A minibinder against a PqqA binding protein

The binder covered a surface of a gammaproteobacterial PqqA binding protein where an exposed β-strand ran beside a patch formed by neighboring helices. The strand offered backbone groups for hydrogen bonding, and the patch offered nonpolar side chains bordered by charged ones. All structures and binding effects described here came from evaluating computer-generated interfaces, and none was measured.

Target sequence: MTLTVPKMNPLFRLQFEKAQGCFVLLYPEGMVKLNESAAEILQLVDGSASVDEIHKQLQHKFPQAGDIRHDIEEFLLVAQEKRWISYV

Starting binder, 72 residues: HPPRRAEGDLIMRAPNGRVFPLRLRAFRFRGGYVIIAPPVDELDPDETEEERATRLEIYLEAFDEFERIINQ

Predicted starting complex, target first:
Amino acid sequence: MTLTVPKMNPLFRLQFEKAQGCFVLLYPEGMVKLNESAAEILQLVDGSASVDEIHKQLQHKFPQAGDIRHDIEEFLLVAQEKRWISYV
Amino acid sequence: HPPRRAEGDLIMRAPNGRVFPLRLRAFRFRGGYVIIAPPVDELDPDETEEERATRLEIYLEAFDEFERIINQ
């Protein structure tokens, strides 16, 4: 209902891999390779910014991307289901 | 047309030379893929930090190969 401020699950660490040129999520038993769009969203997930604020920041950063709100919400639902994130 | 979701095994070689399968899953997001290597069932409790770093580089190579296969 009021899923408004996402935060990273503390077992996961967002890290840039220079050799591959991509972000990954590291956790004790595995790894997730992120594409650029997923990484941009997760970089703004800090337990302080709301989904509205994340949306505004990304729309400002990528003004030519069109309406990205649904894409952000869909990704965050997947991330929550997989327990990469939770809501404050 | 690349699929919206994919799953498959890649055959990888560990630092000790042993060959093993790595099961990968992927889903499409905004024209690219997010790729997941699942938890391993058993970690070597004596694995050094250098060995762990090498294992993680093997995972990254596996991700690149899996993405190439998906996009064919």

In the starting model, the binder's third strand paired with the target through backbone hydrogen bonds, Ile35 to target Lys33 and Ala37 to target Met31. Phe27 and Phe29, on the binder's second strand, lay against the target's helices, and the binder's own helix crossed target Met31 and Lys33. Each mutant was made from, and compared with, the working design, meaning the best design up to that point. At first this was the starting binder.

Making V34I/F63Y was predicted to lower binding sharply. Binder residue 34 exchanged its contact with target Trp84 for Ala38 and Phe75. The new Tyr63 hydrogen-bonded to the backbone of target Met31 but no longer touched Val32, and packing along the binder's pairing strand thinned. The added hydrogen bond apparently could not offset these shifts.

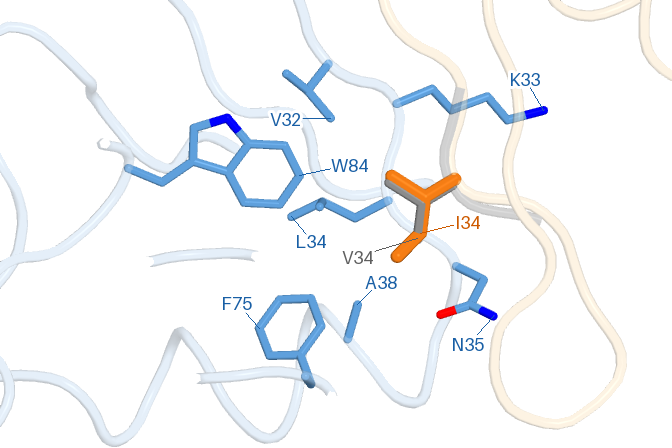
V34I near target Ala38, Phe75 and Trp84, with the old side chain in gray, the new one in orange and target residues in blue. Dashes in these pictures mark polar contacts in a single prediction; a bond that most other predictions lack is treated as absent in the text.

G32A/V34A/E67M, compared with the working design, gave much looser predicted binding, and the model could not place the binder reliably. The mutations added a methyl group near target Asn35, shortened the valine that had met Trp84 and removed the acid that had paired with Lys33. Any of these could have contributed.

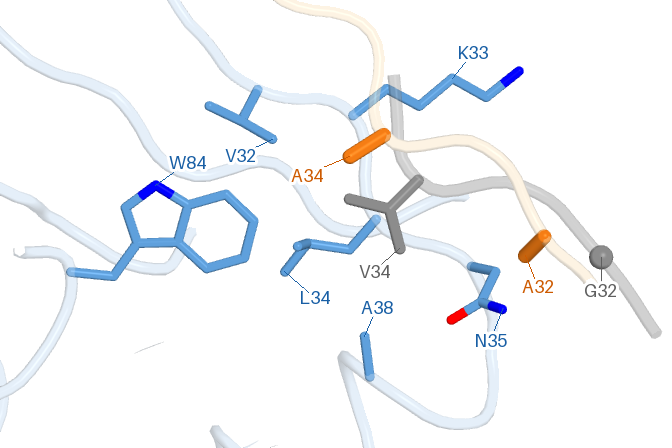
V34A and G32A with target Lys33, Asn35 and Trp84.

The modeled complex suggested that F29Y/R30E/Y59L greatly loosened binding. Binder Tyr29 kept the phenylalanine's contacts and added a hydrogen bond to the backbone of target Asp71. Arg30, however, had formed a salt bridge with that aspartate, and glutamate replaced the attraction with a likely repulsion. The smaller Leu59 also scarcely reached target Met31.

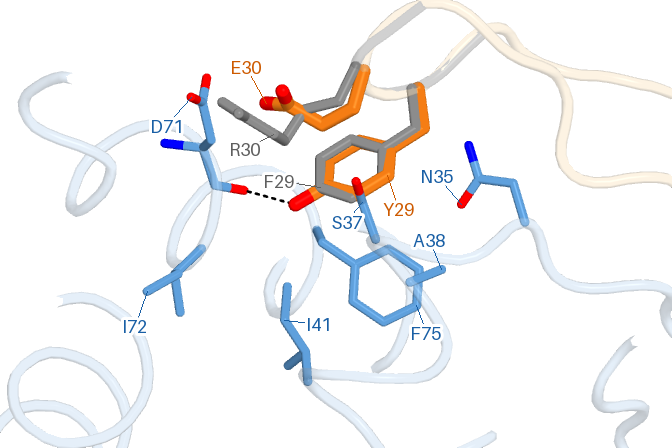
F29Y and R30E beside target Ser37, Ile41, Asp71 and Phe75.

With F29R/Y33M, predicted binding fell steeply and no dependable arrangement of the complex emerged. Binder Tyr33 had only grazed the target, whereas Phe29 had nestled among target Ser37, Ala38, Ile41, Asp71 and Phe75. Putting a charged, flexible side chain in that largely nonpolar site was the likelier cause.

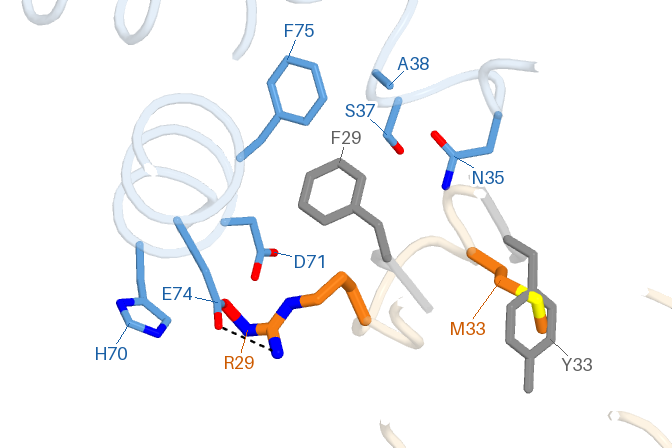
F29R and Y33M with target Asn35, Ala38, Asp71 and Phe75.

R30N/D64R produced looser computed binding than the working design. Binder Asn30 hydrogen-bonded to target Ser37, and Arg64 to target Gln20, but the salt bridges these positions had made with Asp71 and Lys33 were gone. Neutral hydrogen bonds seemed a poor exchange for complementary charges.

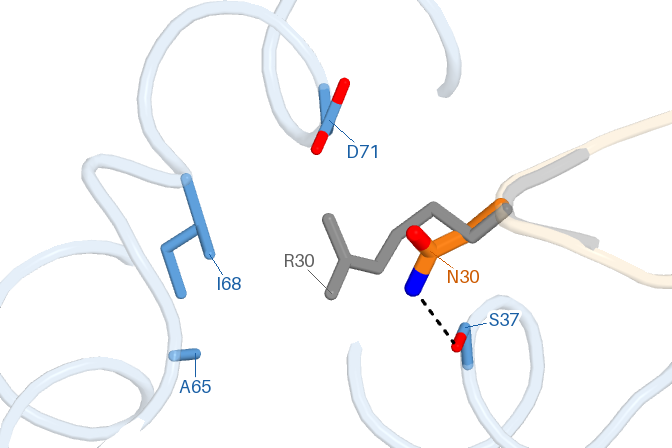
R30N near target Ser37 and Asp71.

Modeling indicated that F29Y/L56A/F63D weakened binding severely, leaving the binder's placement uncertain. Binder Leu56 and Phe63 had both rested on target Met31. Shortening one and making the other an acid probably stripped nonpolar cover from the methionine, although the tyrosine at position 29 may have shared the blame.

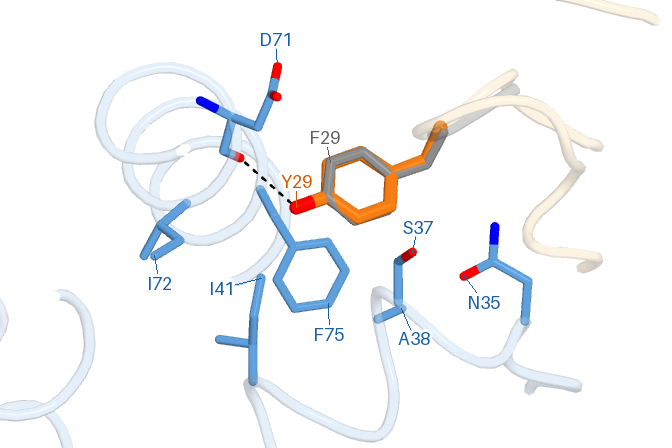
F29Y with target Ala38, Ile41, Asp71 and Phe75.

Introducing I35E/E50D sent predicted binding far down. Binder position 50 had no stable contact before or after. Glu35 kept the backbone pairing with target Lys33 but lost the isoleucine's packing, and formed no salt bridge in its place. Binder Ala37 and Pro39 disengaged from target Tyr27, while Arg4 gained a salt bridge with target Glu74. Glutamate, which favors strands less than isoleucine does, may have unsettled the paired edge.

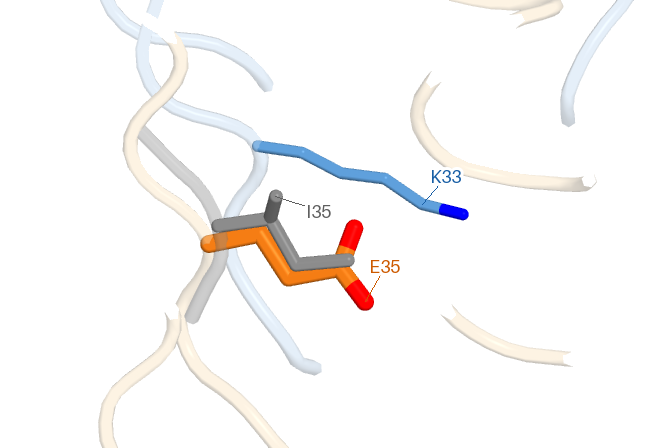
I35E beside target Lys33.

F27R/I36P/E67I, set against the working design, yielded far weaker predicted binding and no trustworthy model of the complex. Binder Phe27 and Ile36 had both packed against target Lys82 and Trp84. Arginine brought a positive charge toward that lysine, proline was liable to distort the pairing strand, and Ile67 could not preserve the salt bridge to target Lys33.

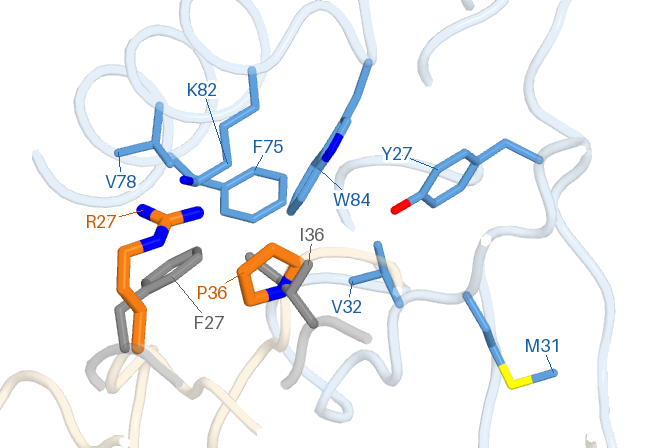
I36P and F27R, laid onto the earlier design's pose, with target Val32, Val78, Lys82 and Trp84.

The model suggested that P2R/P39S/F63I left binding essentially unchanged. Binder position 2 remained out of steady contact. Ser39 stayed against target Glu29 while losing Tyr27, and Ile63 stayed against target Met31 and Lys33 while losing Val32. The lost contacts appeared dispensable in this combination, which was not carried forward.

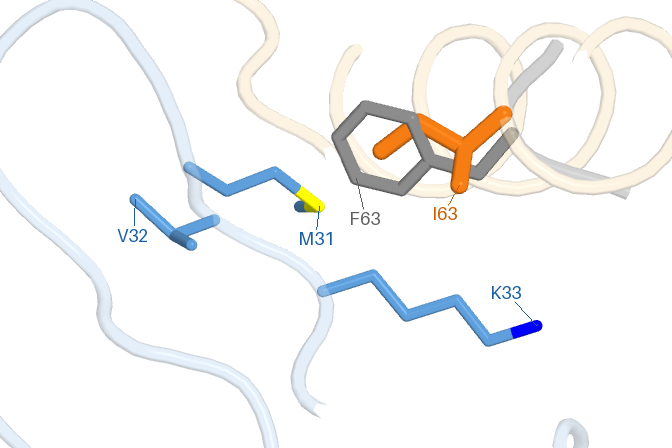
F63I over target Met31, Val32 and Lys33.

When F29L/F63Y was made, predicted binding dropped heavily and the binder found no well-defined position. Leucine kept binder position 29 nonpolar but lacked the broad ring that had lain against target Ile41 and Phe75. Because F63Y had also appeared in an earlier poor mutant, the loss could not be assigned to leucine alone.

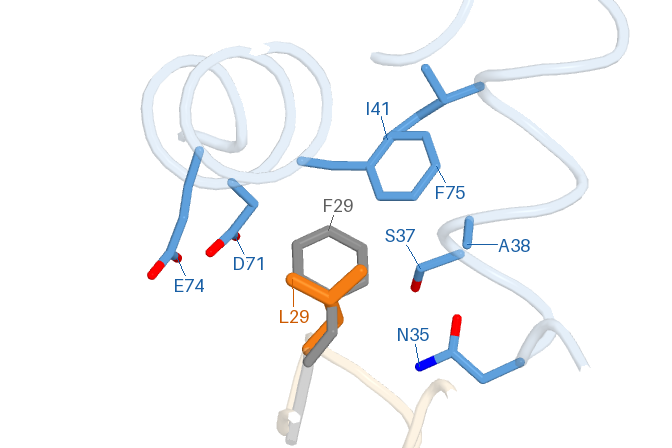
F29L with target Ala38, Ile41 and Phe75.

Relative to the working design, I35E/Y59R/F63I gave weaker modeled binding. Binder Arg59 still touched target Met31 and hydrogen-bonded to the backbone of Glu29, but Ile63 now reached only target Lys33. As before, Glu35 lost its packing on that lysine and binder Ala37 lost its hydrogen bond to target Tyr27. The repetition cast further suspicion on I35E.

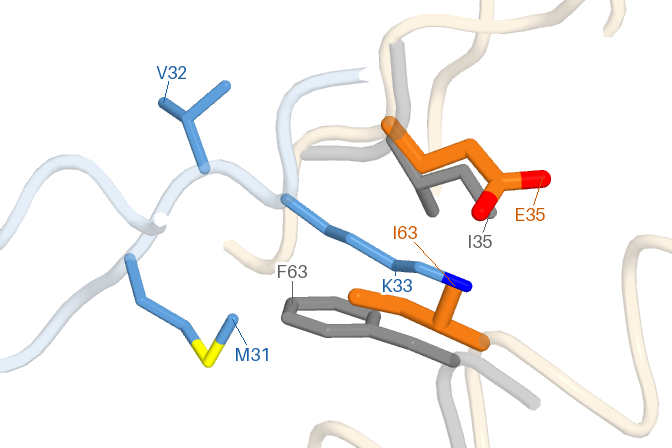
I35E and F63I near target Met31, Val32 and Lys33.

The modeled complex suggested that G32S/F63M tightened binding. Binder Gly32 had hardly touched target Asn35, whereas serine supplied a hydroxyl and formed a hydrogen bond with it. The flexible Met63 still covered target Met31 and Lys33, and binder Leu60 gained contact with the lysine as Ile35 lost its packing there. Either mutation could have provided the benefit, and this mutant became the working design.

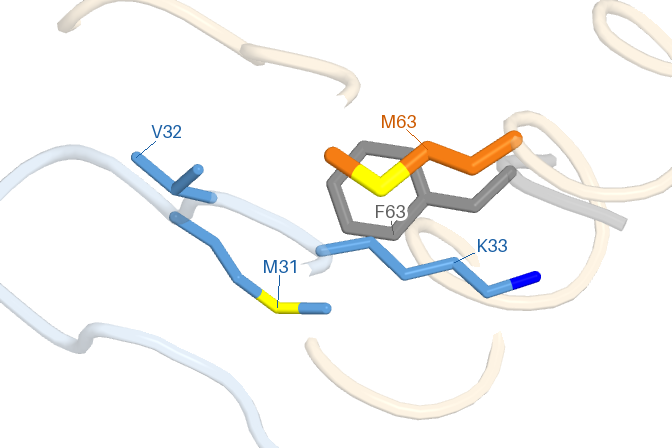
F63M over target Met31, Val32 and Lys33.

Making P39L/L56R was predicted to raise binding. Unlike proline, leucine has a backbone NH, and binder Leu39 formed a backbone hydrogen bond with target Glu29. Arg56 kept the contact with target Met31, extended to Leu26 and formed a salt bridge with Glu17. Binder Leu60 also gained target Val24. Together these seemed to outweigh lost contacts of binder Ala37 with Tyr27 and binder Leu43 with Glu29, and both mutations joined the working design.

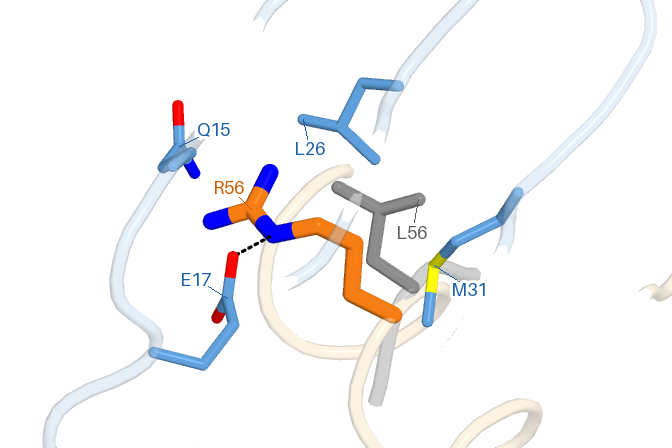
L56R with target Glu17, Leu26 and Met31.

F27W/V34Y, compared with this new working design, produced equivalent predicted binding. Binder Trp27 touched only target Lys82, giving up Phe75, Val78 and Trp84. Meanwhile Tyr34 kept target Trp84 and spread onto Val32 and Phe75. One ring may have made up for the other's retreat. Neither mutation was retained.

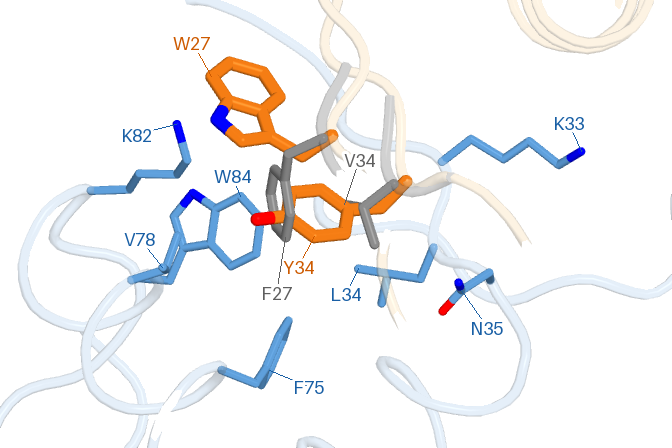
V34Y and F27W near target Phe75, Val78, Lys82 and Trp84.

Calculations indicated that R30N/A37W loosened binding greatly. Binder Asn30 again traded the salt bridge with target Asp71 for a hydrogen bond to Ser37. Trp37 maintained the pairing with target Met31 and restored a backbone hydrogen bond to Tyr27, but binder Arg56 lost its packing on target Glu17. The missing charge pair was a plausible cause, perhaps compounded by the tryptophan's bulk.

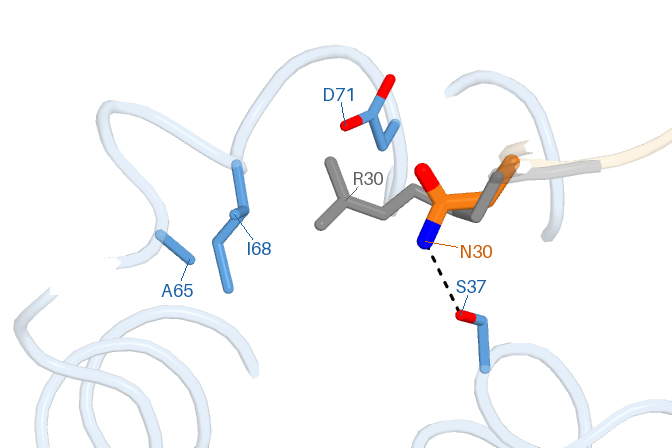
R30N with target Ser37, Ile68 and Asp71.

With L39I/L60Q in the binder, expected binding went down. The β-branched Ile39 lost the backbone hydrogen bond to target Glu29. Leu60 had spanned target Glu17, Gln20, Cys22, Val24, Met31 and Lys33, whereas glutamine kept only Gln20 and Met31. Its hydrogen bond to Gln20 probably did not repay the loss of nonpolar packing.

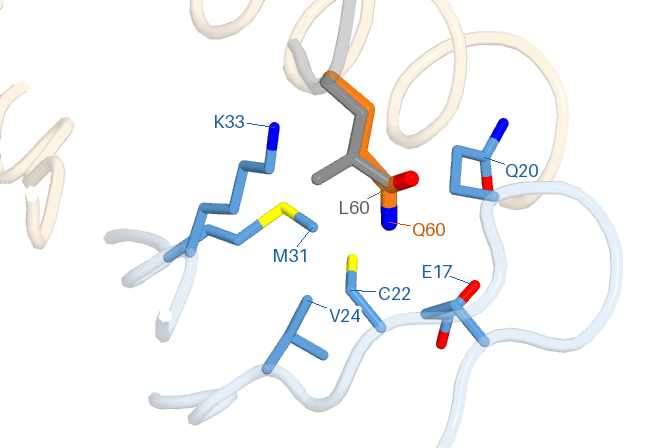
L60Q among target Gln20, Cys22, Val24 and Met31.

F27L/A37D/L39M gave much weaker computed binding than the working design. Binder Leu27 merely brushed target Val78, and Met39 lost the backbone hydrogen bond to target Glu29. Asp37 still paired with target Met31, although aspartate generally suits strands poorly. Binder Arg5 also came close to the like-charged target Lys82. No single cause could be separated out.

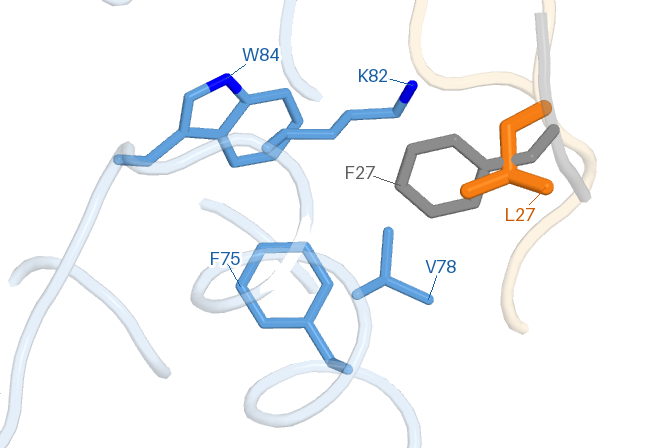
F27L near target Phe75, Val78, Lys82 and Trp84.

The modeled complex suggested that F27I/P38S/L60F strengthened binding. Binder Phe60 met the same target residues as leucine had, and its larger ring may have filled the site better. Ile27 kept only target Val78, and Ser38 touched the target lightly. Binder Arg30 gained a hydrogen bond to target Ser37 and Leu43 reached target Pro28, but Arg56 lost its salt bridge with Glu17 and Arg5 approached Lys82. These mixed changes did not by themselves explain the gain. All three mutations were kept.

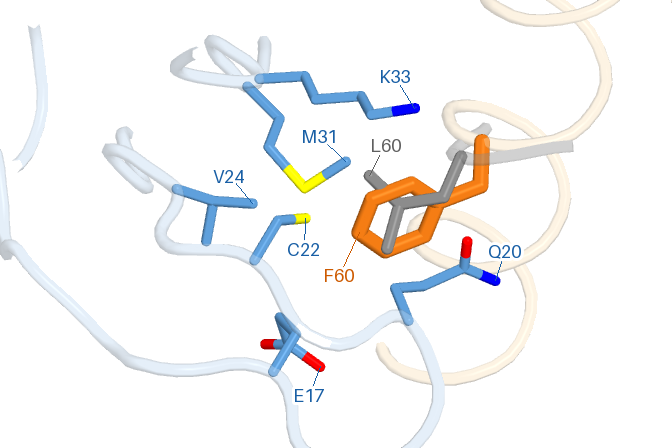
L60F among target Glu17, Gln20, Cys22, Val24, Met31 and Lys33.

This last mutant was the best design overall. It carried F27I/G32S/P38S/P39L/L56R/L60F/F63M, had a confidently modeled interface and was predicted to bind far better than the starting binder.

Final sequence: HPPRRAEGDLIMRAPNGRVFPLRLRAIRFRGSYVIIASLVDELDPDETEEERATRREIYFEAMDEFERIINQ

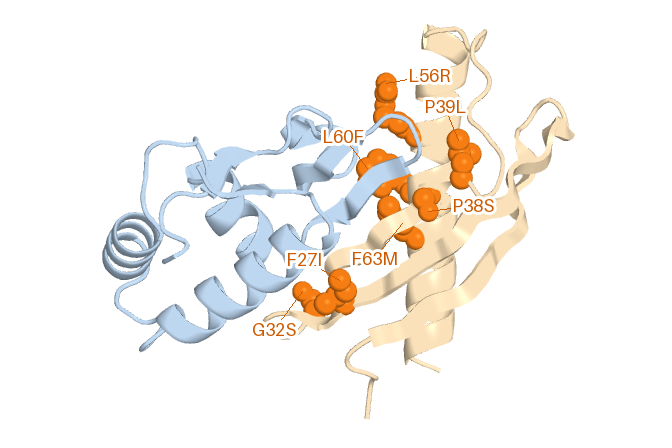
The whole final complex, with the target in pale blue, the binder in pale orange and side chains that differ from the start as orange spheres.

Since every mutant combined several mutations, the preferences at single positions remained inferences. The predictions favored a binder strand paired along target Glu29, Met31 and Lys33, with leucine at binder position 39, alanine at 37, isoleucine at 35 and 36, and serine at 32 to reach target Asn35. Mutants with acids at 35 or 37, proline at 36 or tryptophan at 37 all fared worse.

On the target's helices, the predictions favored phenylalanine at binder position 29, against Ala38, Ile41 and Phe75, with Arg30 beside it to pair with Asp71. Every mutant that replaced either lost ground, even when the replacement added a hydrogen bond. Position 27 was more permissive, appearing as isoleucine or tryptophan without a net penalty, while valine or tyrosine at 34 kept contact with target Trp84.

For the binder's helix, the predictions favored nonpolar cover over target Cys22, Val24 and Met31, supplied by phenylalanine at 60, methionine at 63 and tyrosine at 59. They also favored a long side chain at 56 and an acid at 64 facing target Lys33. The changes to avoid were glutamine at 60, tyrosine or aspartate at 63, and like charges placed opposite target Asp71 or Lys33.